# Design review of a minibinder against a HEAT repeat protein

The target was a HEAT repeat domain-containing protein from Streptomycetaceae.

Target sequence: MVLREGQNPEDVEEVIRALGGSEDTRVVREFFGGRREVEWPIGDDLKLVQGEDGTSHCRYVQVLGDDEDDVMAAIESCEESLRPWSYEDLIRFYDLASGSEEGPHAVLRLALGAPPSPDDDFVARVLKSLGSSDPEIRDAGVLAAATYALSAFVPRLSELASSDADPEVRDTARATLEAYAGAGLT

Starting binder: MPEVQFGKMEGDEYITYQLVPDKEGEYELRRFLSNPSYAISLTIKAESFDDAIEKAKKIIGSKNGKFILR

In silico complex, binder last:
């Protein structure tokens, strides 16, 4: 779940404590590309993860575990307490901001909060960013496609990698296609 | 530390998997459910991150559209 920019860090800490979080087993992970996670065990084979995306700096919360019912119950408690971005709101915010200086952030945030099922509304908005006249918005669209990988993006990514006017967009698209190939999407 | 993400269509759903290092010789494969806010996780023992990637691909592909995690 993607947190709103104004979310109070103390509210996240309170949710962790309410779910049985243990400070003694707190784990910090830093990934290549700048993504960062802080993990708290909150029960047997159950942990809460607070992450920060390395590109957009969007903060998010995830629950990991071995029992689907326990995981779902914990994330529902988090959503009730934290009031994250809904997918509908991510779409609405994208539509308000997509052609502005907030356009790059809007598509990256959308990709972080998109549902697991393929969605024409999501695909259309990422493709719109990939076709923007603004190279910063096109590059953010490529990074969104790297965040949320779909074979539907491959034709447009190939076009950008070979012939986009902006060298950063070309380089980002080429790197994204290499990652797609490694994952078996191309 | 490195990480890898995979996507796969399982029935009508796009399922996201994420592979991250955990402890020395151990890797966490996360299968995100219908809500991307949560995942079922599995520990993979591997000699390297590249070895863990190949093992993860086999686990993801071995169930003919079914994936069993703990």
């Amino acid at each position: 779940m993607v947190l709103r920019e104004g979310q109070n860090p103390e509210d996240v800490e309170e949710v962790i404590r309410a779910l049985g979080g243990s400070e003694d087993t707190r784990v910090v992970r830093e990934f290549f590309g700048g993504r960062r996670e802080v993990e708290w065990p909150i029960g047997d084979d159950l942990k809460l993860v607070q992450g920060e995306d390395g590109t957009s700096h969007c903060r998010y919360v995830q629950v990991l575990g071995d029992d689907e019912d326990d995981v779902m119950a914990a994330i529902e408690s988090c959503e009730e307490s934290l009031r994250p971005w809904s997918y509908e709101d991510l779409i609405r915010f994208y539509d308000l901001a997509s052609g502005s200086e907030e356009g790059p952030h809007a598509v990256l945030r959308l990709a972080l909060g998109a549902p697991p099922s393929p969605d024409d509304d999501f695909v259309a908005r990422v493709l719109k960013s990939l076709g923007s006249s603004d190279p910063e918005i096109r590059d953010a669209g490529v990074l969104a496609a790297a965040t949320y990988a779909l074979s539907a993006f491959v034709p447009r990514l190939s076009e950008l990698a070979s012939s986009d006017a902006d060298p950063e967009v070309r380089d980002t698209a080429r790197a994204t296609l290499e990652a797609y190939a490694g994952a078996g999407l191309t | 530390m490195p990480e890898v993400q995979f996507g796969k269509m399982e029935g009508d759903e796009y399922i996201t998997y994420q592979l991250v290092p955990d402890k020395e010789g151990e890797y966490e494969l996360r299968r995100f459910l219908s809500n991307p806010s949560y995942a079922i996780s599995l520990t993979i023992k591997a000699e390297s991150f590249d070895d863990a990637i190949e093992k993860a691909k086999k686990i993801i592909g071995s169930k003919n559209g079914k994936f069993i995690l703990r």

All structures and binding outcomes here were computed, not measured.

Round 1. K63N changed a binder loop residue that had no lasting contact with the target. With this mutation, engagement was predicted to be preserved. The asparagine made no steady contact either, which probably explains the tolerance. The starting design remained the running best.

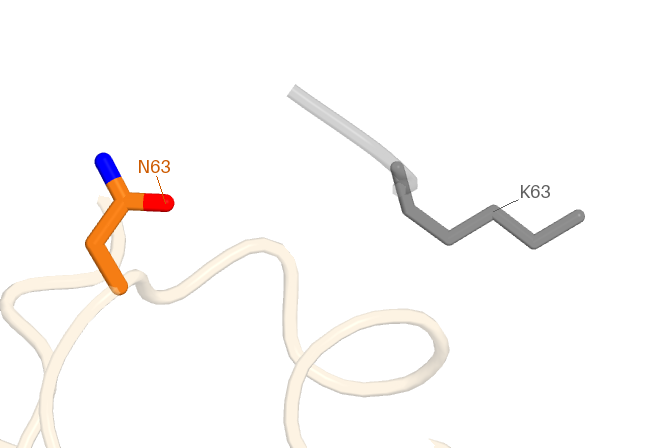
K63N is shown with the old side chain in gray and the new in orange, with no target residue (blue in other close-ups) near enough to draw. Here and below, any dashes link polar atoms that lie close in one sampled model; the text goes by what most predictions agree on, which may be fewer bonds.

Round 2. P21W replaced a proline in the binder's second strand whose backbone hydrogen-bonded to target R29. Judged against the running best, it gave much weaker predicted binding. The complex could not be modelled reliably; perhaps the indole was too bulky, or the strand needed proline's rigidity.

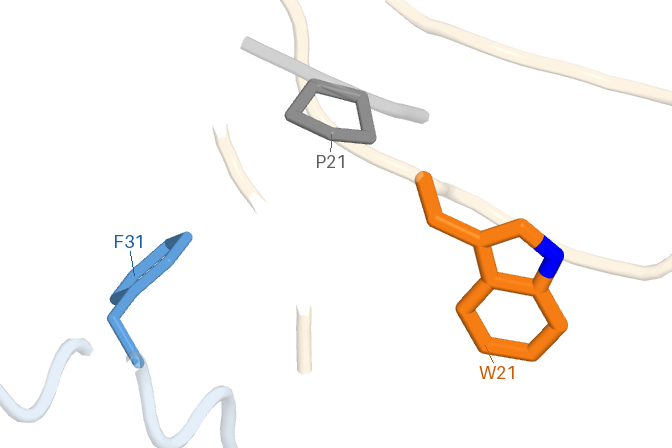
Binder P21W is shown beside target F31.

Round 3. A39S added a hydroxyl in the binder's fourth strand, where the alanine's backbone paired with target V63 and G65. The modelled hold loosened sharply, and no dependable pose emerged. A polar group may be costly to bury beside this strand pairing.

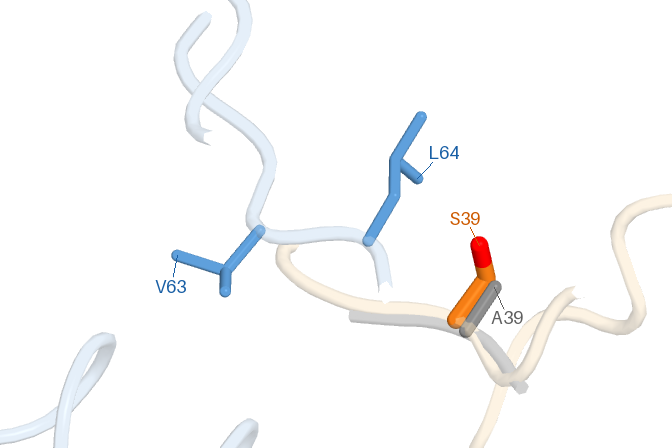
Binder A39S is shown with target V63 and L64.

Round 4. P36G removed a binder loop proline that grazed target Q62, G113, A114 and P116. Engagement was predicted to be impaired. The glycine's backbone bonded to target Q62, but the binder shifted and its S37 left target I75. Glycine may have made the loop too flexible while offering nothing to pack.

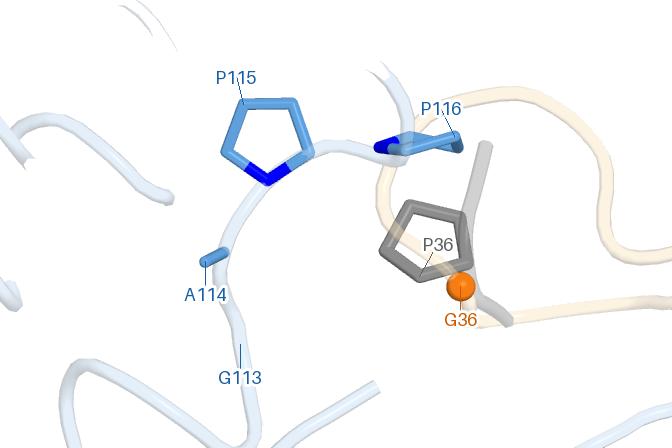
Binder P36G is shown with target G113, A114, P115 and P116.

Round 5. E3R+A39F+K57Y altered two binder strands and the helix. E3 had rested on target F31 and formed a salt bridge with R35, A39 had paired with target V63 and G65, and K57 had no steady partner. Predicted binding fell far below the running best, leaving the pose uncertain. Repulsion from target R35 and crowding at the paired strand were both plausible causes.

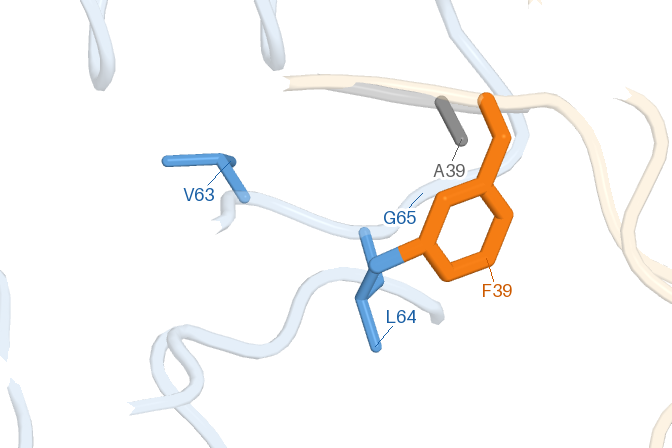
Binder A39F is shown with target V63, L64 and G65.

Round 6. L33M+N35W+I40N changed the binder's fourth strand and the preceding loop. L33 had leaned on target E68, N35 had brushed target P116, and I40 had touched target D66 and E68. The computed hold loosened. In a shifted pose, W35 met target M1 and P116, but M33 lost steady contact and N40 only skimmed target D66. The lost packing may have outweighed the gains.

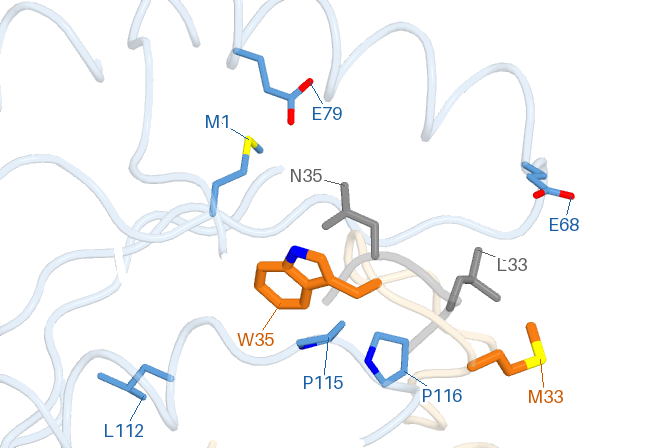
Binder N35W and L33M are shown with target residues including M1, E68 and P116.

Round 7. V20W enlarged a residue in the binder's second strand that lay against target F31. Engagement was expected to be severely impaired. No reliable placement was found, possibly because a space suited to valine could not take tryptophan.

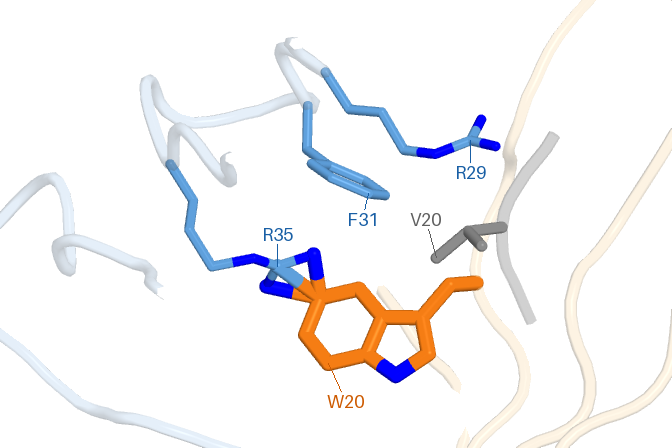
Binder V20W is shown with target R29, F31 and R35.

Round 8. R30E+L33H changed the binder's third strand and the following loop. R30 had formed salt bridges with target E37 and E39 and touched L64, with the target's positive R29, R35 and K47 nearby; L33 had contacted target E68. Predicted binding was greatly diminished, with no trustworthy pose. Placing an acid opposite two glutamates was a likely cause, though the histidine may have contributed.

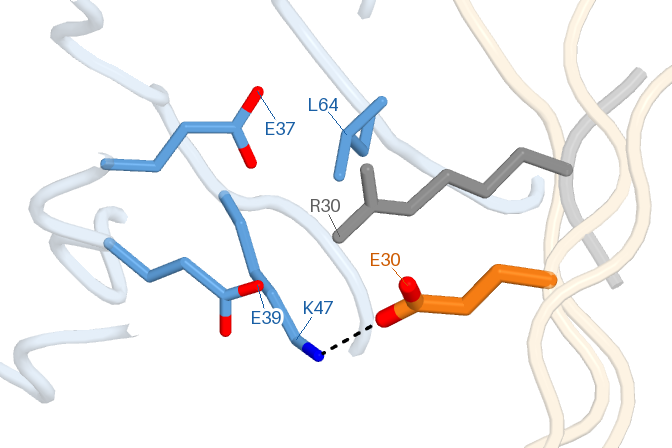
Binder R30E is shown with target E37, E39, K47 and L64.

Round 9. N64F, again made on the starting design, replaced a binder loop residue with no steady target contact. The predicted hold tightened, and this became the running best. F64 formed a backbone hydrogen bond with target G182, and binder F67 gained packing against target A146. The ring may have helped indirectly, by settling the loop and the adjoining fifth strand.

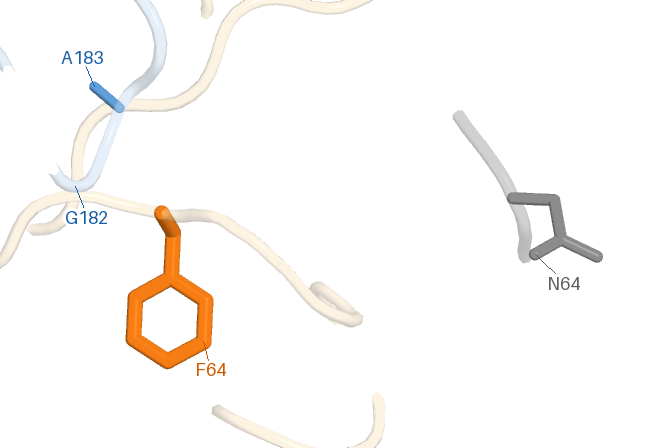
Binder N64F is shown with target G182 and A183.

Round 10. I40V+F64I+G65R changed binder I40, which touched target E68, and F64 and G65, whose backbones both bonded to target G182. Modelled engagement was badly impaired. V40 still packed, against target D66 and E68, but I64 only grazed target G182 and R65 lay against target A183. Binder M9 and Y14 also left target L185. Losing the backbone bonds seemed the likeliest cause, though no mutation was isolated.

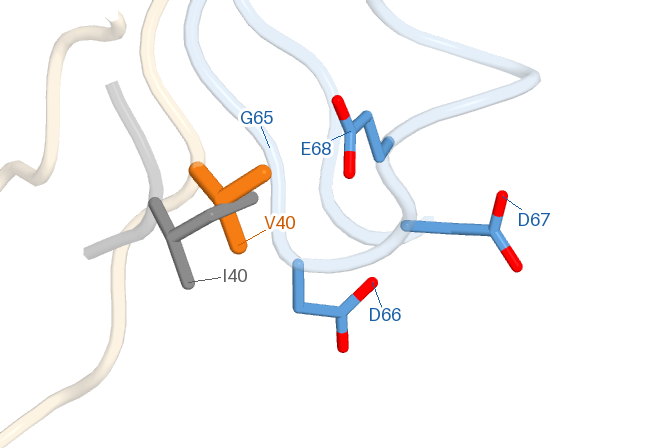
Binder I40V is shown with target G65, D66, D67 and E68.

Round 11. E3Y+Q5V+M9I altered the binder's first strand. E3 had engaged target F31 and R35, Q5 had brushed target A146, and M9 had bonded to the backbone of target A183 and touched L185. Against the running best, computed binding was far weaker. The pose was too uncertain for contacts to explain why.

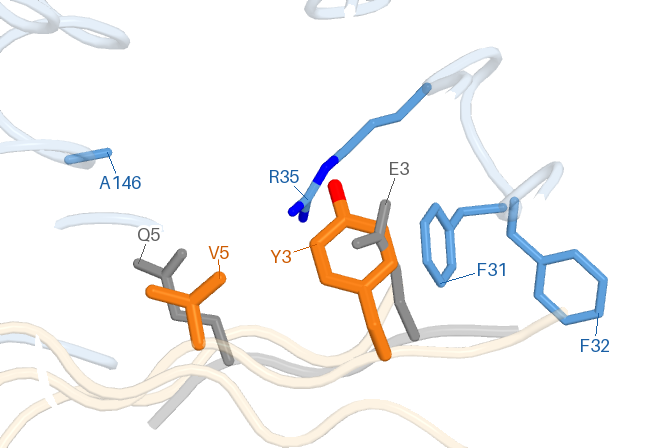
Binder E3Y and Q5V are shown with target F31, F32, R35 and A146.

Round 12. Q18E+R70S changed the binder's second strand and C-terminus. Q18 had lightly touched target R35 and E37, while R70 had a salt bridge with target D53 and a hydrogen bond to T147. The predicted hold loosened greatly. E18 paired with target R35 but sat near the like-charged E37, and S70 merely rested on target F32. Binder F67 also left target Y180. The loss of the arginine's polar contacts may have been responsible.

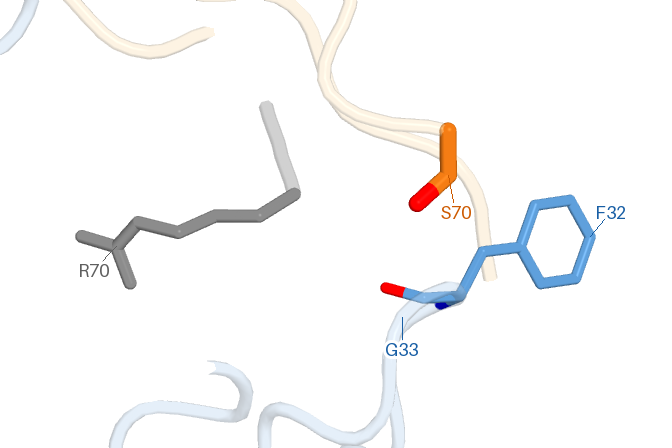
Binder R70S is shown with target F32 and G33.

Round 13. E3L+E13V+P36W replaced binder E3, which contacted target F31 and R35; second-strand E13, which had no steady partner; and P36, whose backbone now bonded to target Q62. Engagement was predicted to be enhanced, and all three joined N64F in the running best. L3 kept target F31 without the salt bridge, and V13 reached target P116. W36 retained the Q62 bond, added a backbone bond to target M1, and packed against target R35, Y60 and L112. More buried nonpolar surface probably helped, though the credit could not be divided.

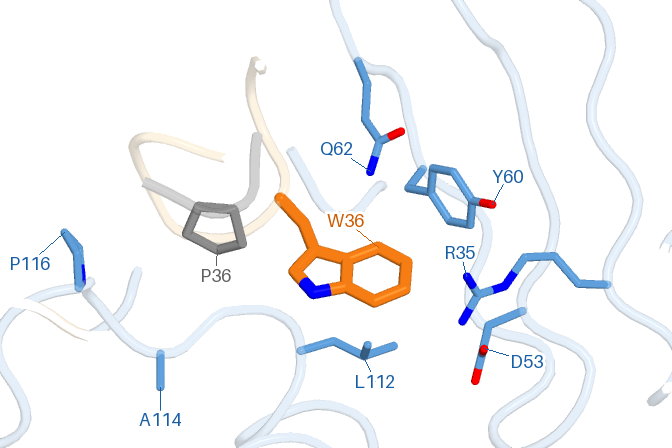
Binder P36W is shown with target residues including R35, Y60, Q62 and L112.

Round 14. Q5R+Y38K replaced binder Q5, now hydrogen-bonded to target R35, and fourth-strand Y38, which lay on target V71, M72 and I75. The pair diminished predicted binding. K38 touched the same helix residues, while R5 only skimmed target A146 and T147. Lysine probably suited that nonpolar patch less than an aromatic ring, and the lost hydrogen bond may have added to the cost.

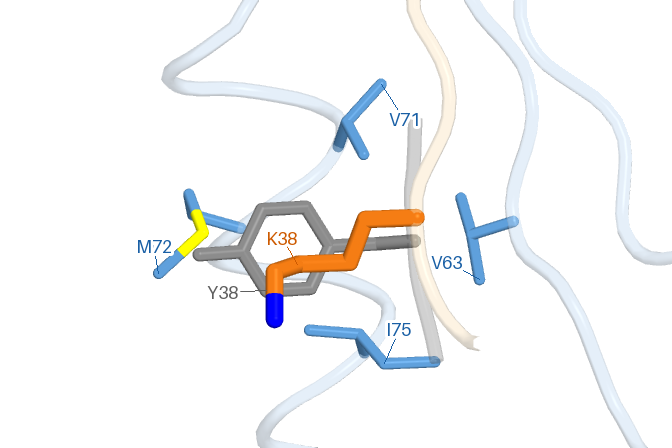
Binder Y38K is shown with target V63, V71, M72 and I75.

Round 15. G65I+L69F changed the binder's fifth strand, where G65 had a backbone bond to target G182 and L69 had no lasting contact. The modelled hold tightened, and both were carried forward. I65 traded that bond for packing against target A149, A179 and Y180, and F69 reached target F32. Together these nonpolar contacts apparently repaid the lost bond, as the combination containing G65R had not.

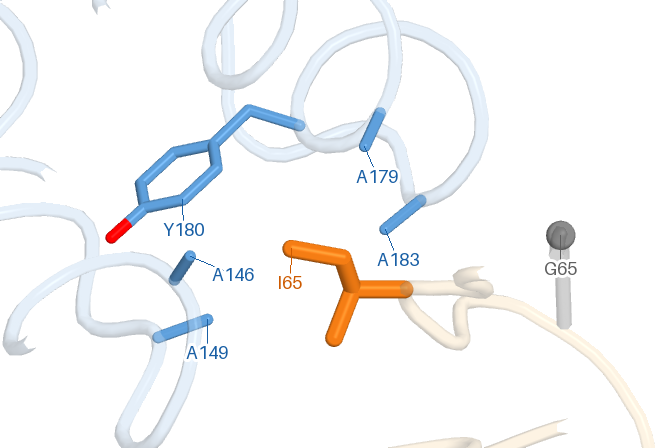
Binder G65I is shown with target A146, A149, A179, Y180 and A183.

Round 16. Q18E was made alone, at a binder glutamine that still brushed target R35 and E37. Engagement was predicted to be about the same, and the running best stood. A new salt bridge to target R35 was perhaps offset by repulsion from E37. This pointed to R70S as the problem in round 12, although the background had changed.

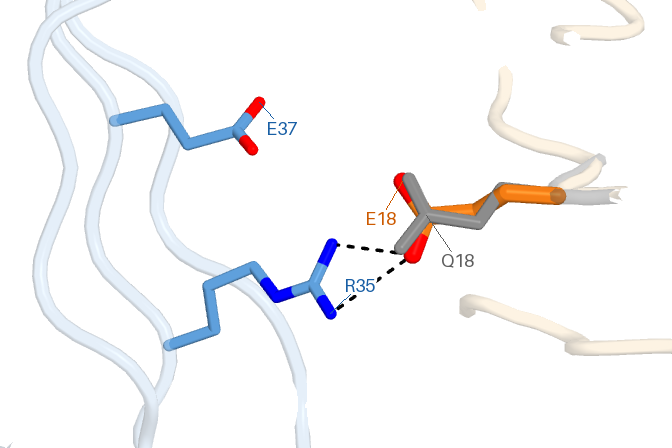
Binder Q18E is shown with target R35 and E37.

The best design came from round 15 and carried E3L+E13V+P36W+N64F+G65I+L69F. It was predicted to bind far better than the start, with a confidently modelled interface.

Final binder: MPLVQFGKMEGDVYITYQLVPDKEGEYELRRFLSNWSYAISLTIKAESFDDAIEKAKKIIGSKFIKFIFR

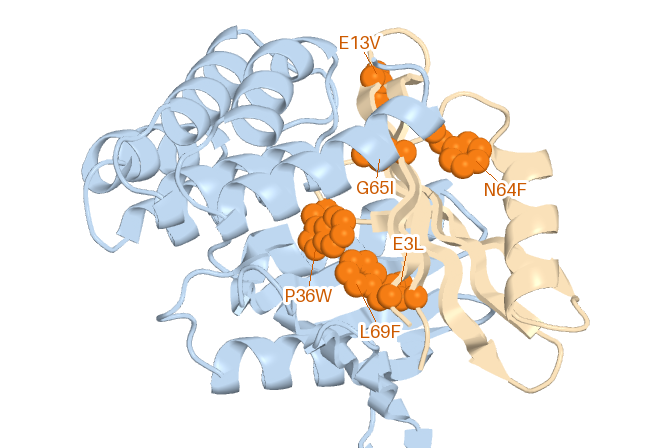
The final complex is shown with the target in pale blue, the binder in pale orange and the side chains that differ from the start as orange spheres.

The predictions favored a binder whose S37, A39 and S41 paired backbones with target V63 and G65, with alanine at 39 and an aromatic Y38 over target V71, M72 and I75. Around this core they favored nonpolar side chains, mostly tested in combination. These were tryptophan at 36 against target Y60 and L112, leucine at 3 and phenylalanine at 69 on target F31 and F32, valine at 13 by target P116, and isoleucine at 65 by target A179 and Y180. Only phenylalanine at 64 was shown to improve the prediction alone.

The models also favored keeping binder R30 opposite target E37 and E39, binder L33 and I40 against target E68, and probably binder R70. On the binder they disfavored tryptophan at 20 or 21, glycine at 36, even the small step to serine at 39 and, less certainly, a charge at 38.